Mutating an antibody Fv against ApaG

A phenylalanine on a β-strand of the bacterial protein ApaG offered an aromatic ring for a binder to lean on. The rest of the site ran across a short helix, a stretch of strands rich in small side chains, and a loop containing valine, glycine and glutamate.

Target sequence: MANQNQNDIKISANAFYLPDQSDEDNDQYVFAYTIKITNLGATAVKLISRHWIITDSEGKVQEVRGVGVVGEQPELKPGESFEYTSGSSLETSVGTMRGTYQMQRADGSRFDATIPEFTLSVPRVLH

Starting Fv: VH: EVQLVQSGAEVKKPGASVKVSCKASGYTKTFYTIHWVRQAPGQGLEWIGGIIPIYDIAFYRRKFQGRVTMTADTSTSTVYMELSSLRSEDTAVYYCARLLGFFSDAFDYWGQGTLVTVSS VL: DVQVTQSPSSLSASVGDRVTITCRSSQSIYDGNGDYLLSWYLHKPGKAPQLLIYEISKRESGVPDRFSGSGSGTDFTLTISSLQPEDFATYYCQQGESMAPTFGQGTKVEIK

A model of the two together, with the target as the first chain:
Amino acid sequence: MANQNQNDIKISANAFYLPDQSDEDNDQYVFAYTIKITNLGATAVKLISRHWIITDSEGKVQEVRGVGVVGEQPELKPGESFEYTSGSSLETSVGTMRGTYQMQRADGSRFDATIPEFTLSVPRVLH
Amino acid sequence: EVQLVQSGAEVKKPGASVKVSCKASGYTKTFYTIHWVRQAPGQGLEWIGGIIPIYDIAFYRRKFQGRVTMTADTSTSTVYMELSSLRSEDTAVYYCARLLGFFSDAFDYWGQGTLVTVSS
Amino acid sequence: DVQVTQSPSSLSASVGDRVTITCRSSQSIYDGNGDYLLSWYLHKPGKAPQLLIYEISKRESGVPDRFSGSGSGTDFTLTISSLQPEDFATYYCQQGESMAPTFGQGTKVEIK
Repeated sequence: MANQNQNDIKISANAFYLPDQSDEDNDQYVFAYTIKITNLGATAVKLISRHWIITDSEGKVQEVRGVGVVGEQPELKPGESFEYTSGSSLETSVGTMRGTYQMQRADGSRFDATIPEFTLSVPRVLH
Repeated sequence: EVQLVQSGAEVKKPGASVKVSCKASGYTKTFYTIHWVRQAPGQGLEWIGGIIPIYDIAFYRRKFQGRVTMTADTSTSTVYMELSSLRSEDTAVYYCARLLGFFSDAFDYWGQGTLVTVSS
Repeated sequence: DVQVTQSPSSLSASVGDRVTITCRSSQSIYDGNGDYLLSWYLHKPGKAPQLLIYEISKRESGVPDRFSGSGSGTDFTLTISSLQPEDFATYYCQQGESMAPTFGQGTKVEIK
């Protein structure tokens, strides 16, 4: 409990279907997702890169690796949060996202913060 | 056609807040994303943040987090940007703009701009 | 942090000249979906910005053929094949991961 690790980084995710950006007739389902990253640890950390694993309902897997998030590599002081919105697309109306952020401590050491799996889903048509 | 009409120019003192409106018309879809971009005198374009009005979800460039709030009134098709703790550096023309496509990340329709002057 | 740098900051040119403006990103604009996230805008004082090129090379509706975009990776180019009087303006490139765009600092194209 004395060192900075993945349990000291709280990550929450919420996903939203974007009907006006989607082309359901061509199996393109576009989602926005909002991530909130909170440093619950005692020392500052910096987000360096991301690794996403995106799975559709037919089991097709897409991996995404990139530097930073939304063009930024935020540094989070103890108790500080960073929130951003980005997006993904699926060929099916349901799928999941999960992954890790590559974090860096003040001393330059690295660790992964786990992004809990969350669902991408088209809402049921009710009307 | 799509139109974005912004509220008029504002003159503010340092430390005050300003709230700029952007009214959208001509939309045929149930949802859209509106972004805010500013240009200070002699400077380039600077993205501030955006909002997805149907979900009332706002997202901001980190530089502005804590000072900016974006809200929507879907009954009037209007979005608002409020910038607090104004400084002289916040003097700029503020534009609202519509996202062309999610993955294109480009803006095809722009409001006319709102000049905000922060005088010391 | 992602940075987007234009070159040159300004240039002087005559009607009929070929003008080239470059944009460099501090990191690749590939988002893993195969989409390119670089756009070009024209901006005149007192007017709203005007979209010229999106997705690196696609012209927006109503944009003349003299405007073209190209590039890949971190290096991108806007070309005006034969400069017209209405083309004297400031040009911006813009890139970003979805919903968080970053603009270049601009390139002012002046007469003469």

All structures and outcomes described here were computed, and none was tested at the bench. Numbering is sequential along each chain and follows no antibody scheme. Binder residues are labelled VH or VL, and residues without a chain label belong to ApaG.

In the starting model, VH Tyr55 and VH Ile57 of CDR-H2 met that phenylalanine, Phe16. In CDR-H3, VH Phe102 and VH Phe103 covered Val30 and the strand from Ser86 to Ser89. In CDR-L3, VL Met99 rested on Thr85, while VL Glu97 formed a salt bridge with Arg50.

The first candidate combined VH p.Gly101Thr in CDR-H3 with VL p.Gln27Tyr in CDR-L1. The glycine had grazed Gln21, and the glutamine had rested against Val67. The predicted effect was positive, and this design became the current lead. The threonine found no lasting contact, the tyrosine stayed on Val67, and VH Arg61 lost its salt bridge to Glu72. A ring may cover valine better than a polar amide does, though this comparison could not separate the mutations.

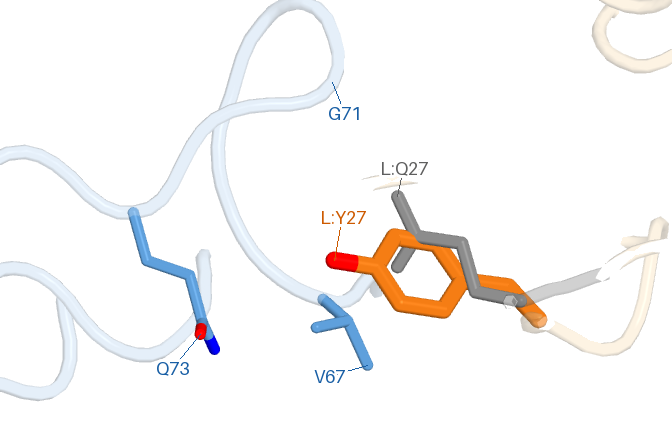
VL p.Gln27Tyr is shown with the old side chain in gray, the new one in orange, and target Val67, Gly71 and Gln73 in blue. The close-ups each come from a single predicted structure, whose polar contacts are dashed; a bond that most other predictions lack is treated as absent in the text.

Next came VH p.Phe102Trp with VL p.Met99Ser. In the current lead, the phenylalanine touched Leu18, Gln21, Val30 and Gly87, and the methionine lay over Thr85 and Ser86. The calculation strongly disfavored the pair. The Fv could not be placed reliably on ApaG, so there were no new contacts to read. Crowding by tryptophan and loss of methionine's nonpolar reach were both possible causes.

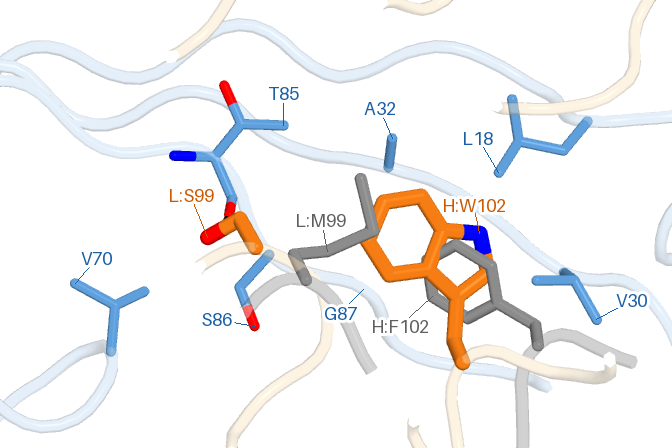
VH p.Phe102Trp and VL p.Met99Ser are shown with target Leu18, Val30, Thr85, Ser86 and Gly87.

VH p.Leu100Asp replaced a CDR-H3 leucine that had no consistent contact with the target. It was predicted to weaken binding. The aspartate made none either, so contacts did not explain the result. A charge in place of a hydrophobic side chain may have unsettled the loop itself.

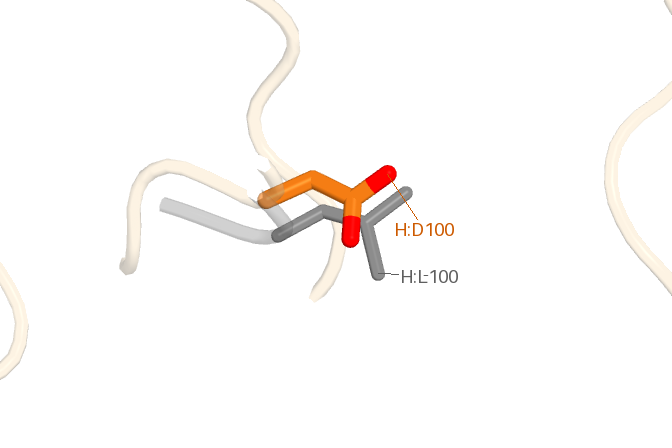
VH p.Leu100Asp is shown with no target residue near enough to draw.

Another candidate joined VH p.Thr30Val in CDR-H1 to VH p.Ile54Leu in CDR-H2. The threonine had hydrogen-bonded to Asp20, and the isoleucine had only brushed Pro19. The predicted effect was neutral, and the current lead stayed. Valine gave up the hydrogen bond, while leucine settled against Pro19. Elsewhere, VH Tyr55 gained packing with Tyr17 and VH Arg62 a salt bridge with Glu80. Gains and losses may have cancelled.

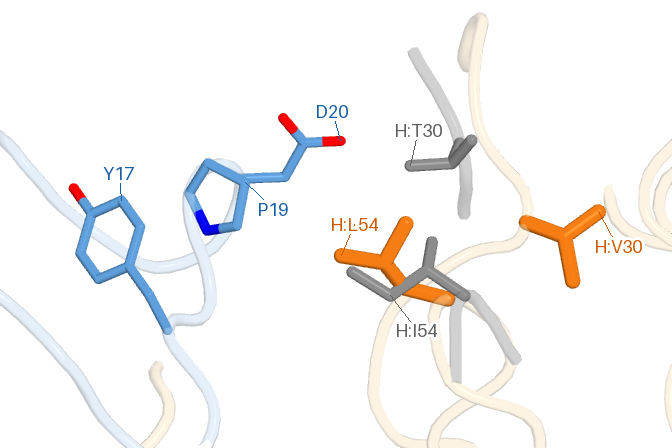
VH p.Thr30Val and VH p.Ile54Leu appear beside target Tyr17, Pro19 and Asp20.

VH p.Phe102Leu removed the ring that lay against Leu18, Gln21, Val30 and Gly87. Predicted binding was essentially unchanged, and the mutation was not kept. Leucine retained only the Gln21 contact, which suggested that the ring's wider footprint brought little net benefit.

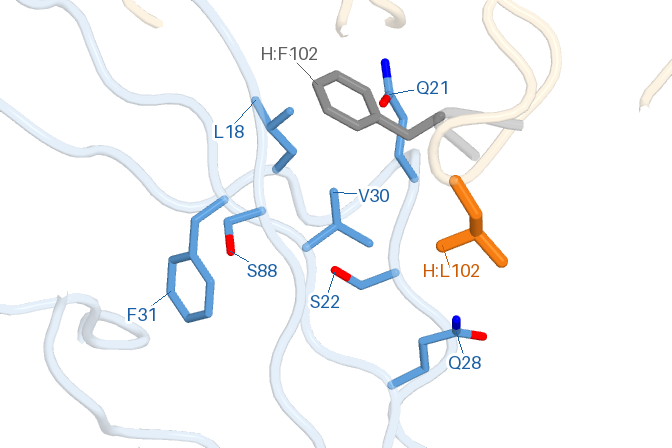
VH p.Phe102Leu is drawn among target residues including Leu18, Gln21 and Val30.

VH p.Phe102Ser changed the same residue, this time alongside VL p.Tyr27Met, which replaced the ring on Val67. The predicted effect was strongly negative. No trustworthy bound arrangement emerged. Since leucine had been tolerated at VH position 102, serine may have been too small or polar, but the loss of the VL tyrosine could also have been responsible.

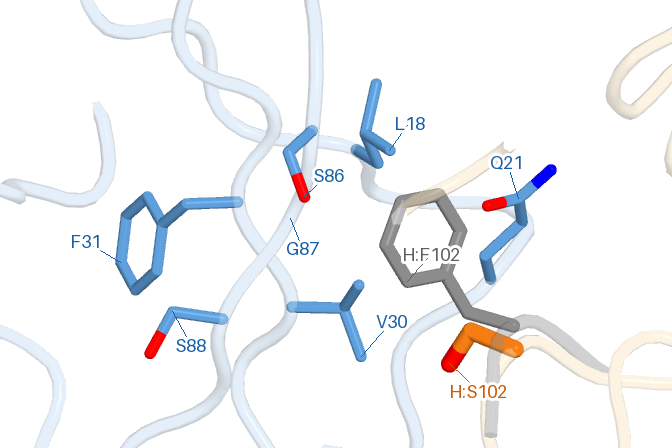
VH p.Phe102Ser is laid onto the earlier design's pose, near target Leu18, Gln21, Val30 and Gly87.

At the neighboring position, VH p.Phe103Leu exchanged a ring that covered Val30, Ser88 and Ser89. The calculation showed no real preference, so phenylalanine remained. Leucine contacted Val30, Gly87 and Ser88, and VH Phe31 came to rest on Asp20. An aliphatic side chain apparently covered this patch about as well as an aromatic one.

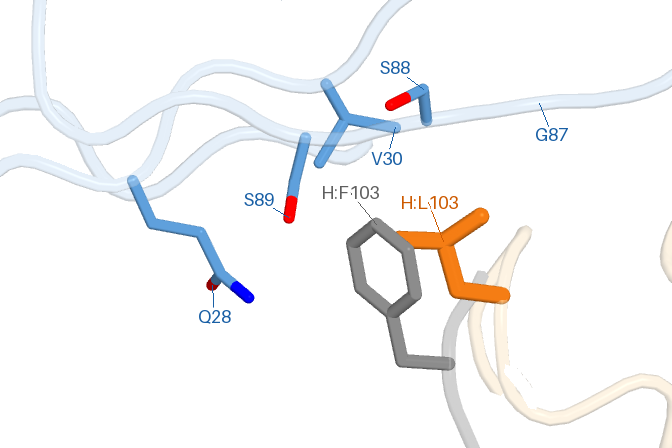
VH p.Phe103Leu is shown against target Val30, Gly87, Ser88 and Ser89.

VH p.Phe31Lys was then paired with VL p.Met99Pro. The CDR-H1 phenylalanine had made only glancing contact with Asp20, while the methionine sat on Thr85 and Ser86. Together they were predicted to weaken binding greatly. Lysine lay against Asp20, and proline kept both of methionine's partners. VL Ser98 gained a backbone hydrogen bond to Ser86, and VH Tyr32 lost its packing with Asp20. These modest shifts did not account for so large a drop.

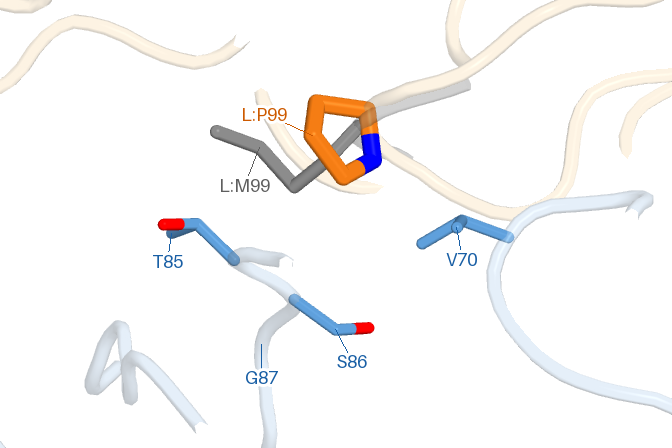
VL p.Met99Pro appears with target Val70, Thr85, Ser86 and Gly87.

The following candidate carried VH p.Tyr55His and VL p.Asn33Ser. The tyrosine had contacted Phe16 and Leu18 and hydrogen-bonded to the Tyr17 backbone, and the CDR-L1 asparagine had just reached Gln62. The prediction hardly moved, and neither mutation was adopted. Histidine preserved the Phe16 contact and the hydrogen bond, serine had no stable partner, and VH Arg62 gained a salt bridge to Glu80. A smaller polar ring seemed able to do the tyrosine's job.

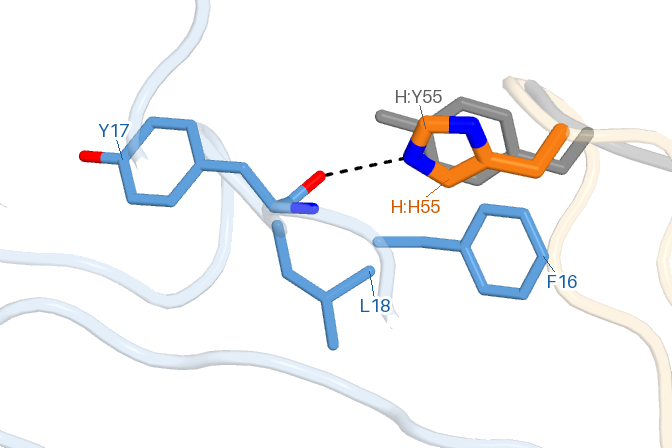
VH p.Tyr55His is drawn beside target Phe16, Tyr17 and Leu18.

VH p.Thr101Lys and VH p.Phe102Val altered adjacent CDR-H3 residues. The threonine had no regular partner, whereas the phenylalanine spanned Leu18, Gln21, Val30 and Gly87. This candidate was favored by the calculation and became the current lead. Lysine made no persistent contact, valine packed only against Gln21, and VL Ser98 gained a backbone hydrogen bond to Ser86. A positive charge may suit the acidic stretch around Asp20, or a compact valine may let the loops seat better. Neither mutation could be credited alone.

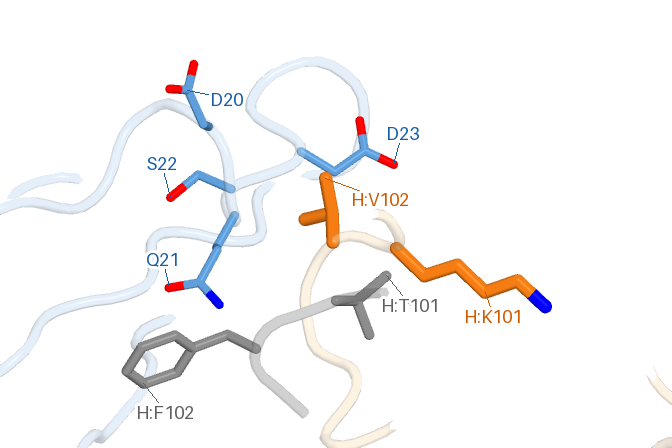
VH p.Thr101Lys and VH p.Phe102Val are shown near target Asp20, Gln21, Ser22 and Asp23, with the old binder laid onto the new pose.

On that background, VL p.Met99Asp replaced the methionine, which now rested on Ser86. Its predicted effect was large and negative. Aspartate touched Val70 and Ser86, but VH Arg61 and VL Asp1 lost hydrogen bonds to the backbones of Val70 and Gln73, respectively, and VH Phe103 came off Ser89. Stripping water from a carboxylate with no positive partner is costly, which may explain the drop and the wider disturbance.

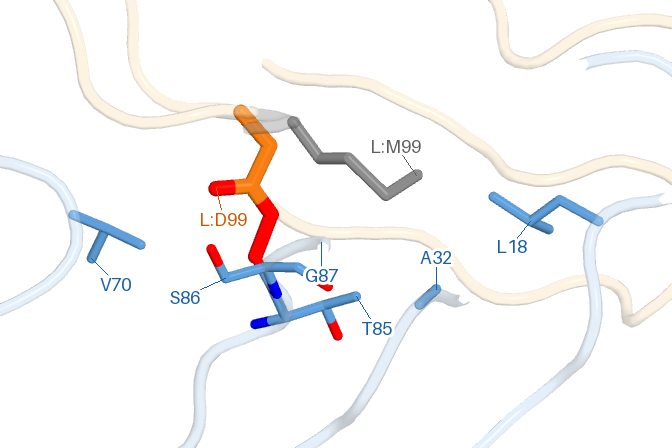
VL p.Met99Asp is shown among target residues including Val70, Thr85, Ser86 and Gly87.

VH p.Ile57Leu swapped a side chain lying against Phe16 for its isomer. It was predicted to strengthen binding and was carried forward into the current lead. Leucine met the same ring, while VH Arg62 lost a backbone hydrogen bond to Glu72. The contacts offered no clear reason, though moving the branch point outward may have improved the fit to Phe16.

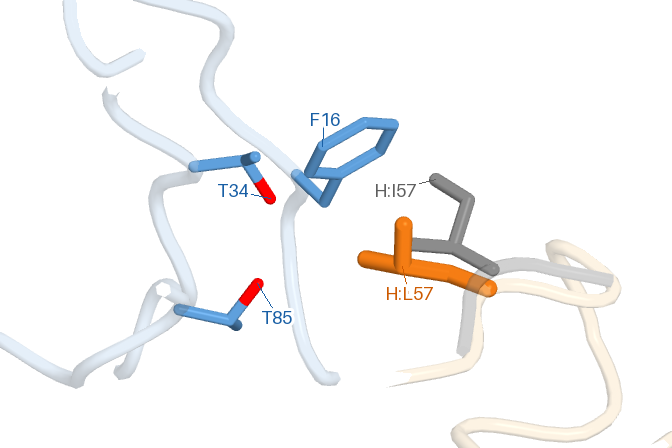
VH p.Ile57Leu appears with target Phe16, Thr34 and Thr85.

VH p.Phe31Lys was next tried alone, at a ring that still only skimmed Asp20. The calculation disfavored it. Lysine also skimmed Asp20, forming no salt bridge. VH Thr33 gained a hydrogen bond to Gln21, but backbone hydrogen bonds from VH Tyr32 to Asp20 and from VH Val102 to Gln21 disappeared. The ring may have helped position the loops against the helix.

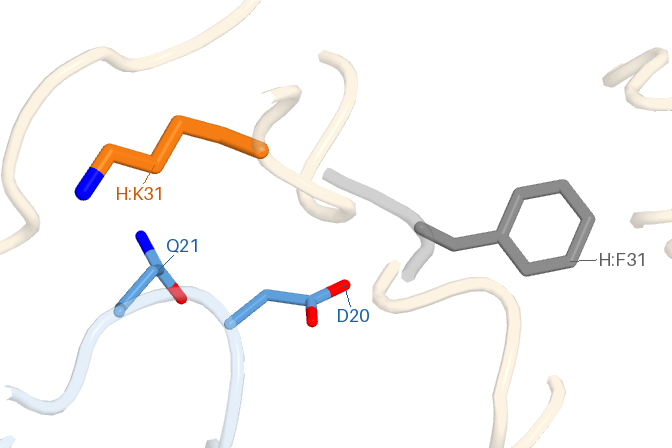
VH p.Phe31Lys is shown by target Asp20 and Gln21, with the old binder superposed on the new pose.

VH p.Tyr55Leu and VL p.Tyr27Lys replaced two tyrosines at once. The former had contacted Phe16 and Tyr17 and hydrogen-bonded to the Tyr17 backbone, and the latter had covered Val67. Binding was predicted to weaken sharply. The Fv had no dependable placement, leaving the cause unresolved. Leucine cannot supply a side-chain hydrogen bond, and lysine may be a poor match for valine.

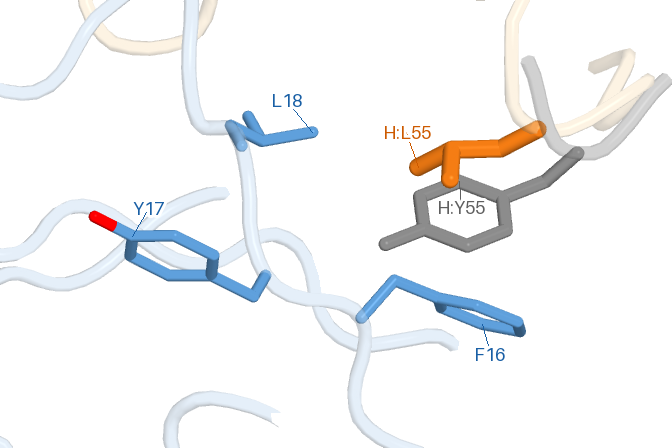
VH p.Tyr55Leu is overlaid on the earlier design's pose, beside target Phe16, Tyr17 and Leu18.

VL p.Tyr27Gln returned the residue on Val67 to its starting identity. The predicted effect was negative. Glutamine still reached Val67, and a close approach between the like charges of VL Asp1 and target Glu72 even went away. This reversion isolated the tyrosine's benefit, which plausibly came from its broader nonpolar face.

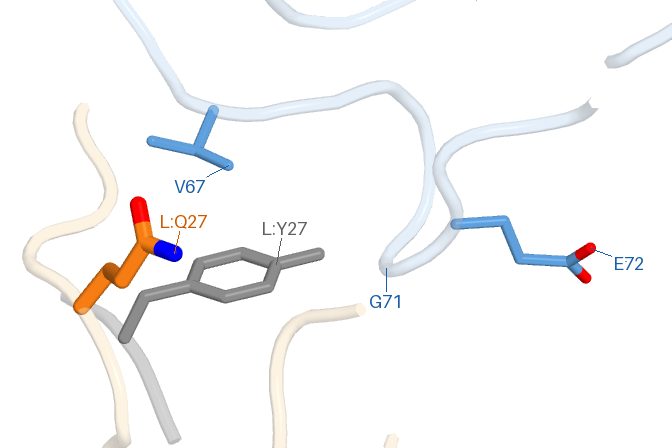
VL p.Tyr27Gln is drawn with target Val67, Gly71 and Glu72.

VH p.Val102Trp was combined with VL p.Met99Asp. The valine had touched Gln21 and Val30, with a backbone hydrogen bond to Gln21, and the methionine had lain on Ser86. The pair was heavily disfavored by the calculation. Tryptophan kept the hydrogen bond and spread over Leu18, Gln21, Ala32, Thr85, Ser86 and Gly87. Aspartate hydrogen-bonded to Ser86, while VL Glu97 lost its packing with Val70. The aspartate had been very costly alone and could explain this result, so tryptophan's own effect remained uncertain.

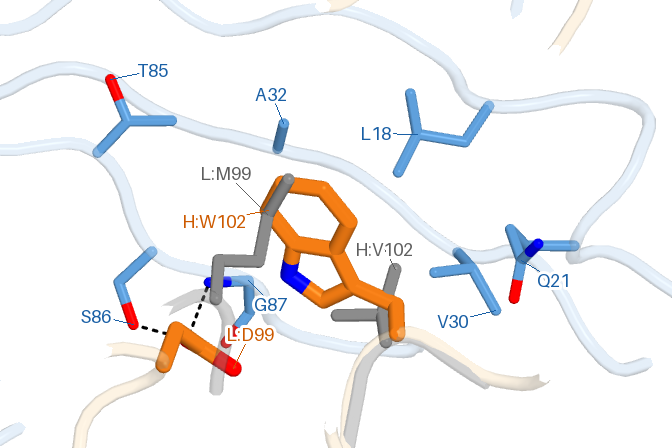
VH p.Val102Trp and VL p.Met99Asp appear with target residues including Leu18, Gln21, Ala32 and Ser86.

VH p.Tyr55Asn put a short amide in place of the ring that packed with Phe16 and Tyr17 and bonded to the latter's backbone. It was predicted to weaken binding substantially. Asparagine made only faint contact with Phe16, Tyr17 and Leu18. VH Tyr32 also lost its backbone hydrogen bond to Asp20, and VL Glu97 its packing with Val70. Given the earlier tolerance of histidine, this position probably needed a ring's reach and surface along with a polar group.

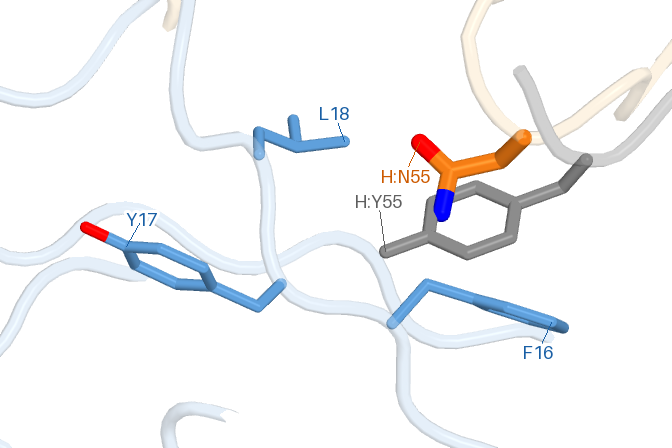
VH p.Tyr55Asn is shown next to target Phe16, Tyr17 and Leu18.

The best design overall was the lead established by VH p.Ile57Leu. Relative to the start it also carried VH p.Gly101Lys, VH p.Phe102Val and VL p.Gln27Tyr. The calculation favored it by a wide margin over the starting Fv, and its interface was modelled with confidence.

Final Fv: VH: EVQLVQSGAEVKKPGASVKVSCKASGYTKTFYTIHWVRQAPGQGLEWIGGIIPIYDLAFYRRKFQGRVTMTADTSTSTVYMELSSLRSEDTAVYYCARLLKVFSDAFDYWGQGTLVTVSS VL: DVQVTQSPSSLSASVGDRVTITCRSSYSIYDGNGDYLLSWYLHKPGKAPQLLIYEISKRESGVPDRFSGSGSGTDFTLTISSLQPEDFATYYCQQGESMAPTFGQGTKVEIK

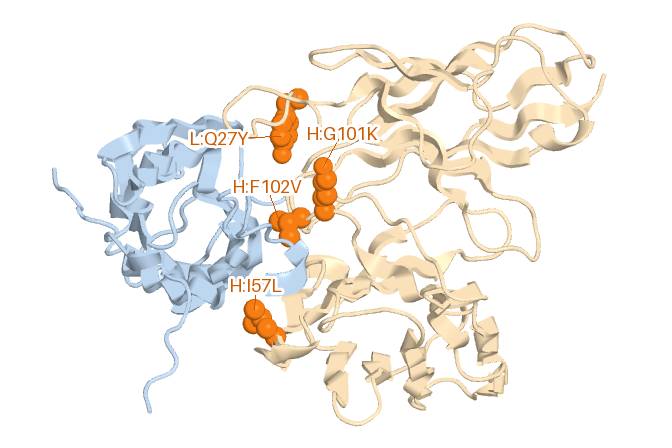
The final complex is shown with ApaG in pale blue, the Fv in pale orange, and side chains that differ from the start as orange spheres.

Against ApaG, the predictions favored a hydrogen-bonding ring at VH 55, tyrosine or apparently histidine, and leucine at VH 57, both on Phe16. They preferred tyrosine to glutamine at VL 27 over Val67, and methionine at VL 99 over Ser86. Near Gln21 and Val30, they accepted hydrophobic side chains of different sizes at VH 102 and VH 103, with VH Val102 doing best in company with VH Lys101. VL Glu97 held Arg50 and the backbone of Val70 and Gly71, and VH Arg61 paired with Glu72, though neither binder residue was varied.

The predictions argued against aspartate at VL 99, a short amide at VH 55, and the charged replacements tried for VH Phe31 and VH Leu100, even though those two scarcely met the target. A larger footprint was no guarantee of stronger predicted binding, and the shape and polarity of each side chain appeared to matter more.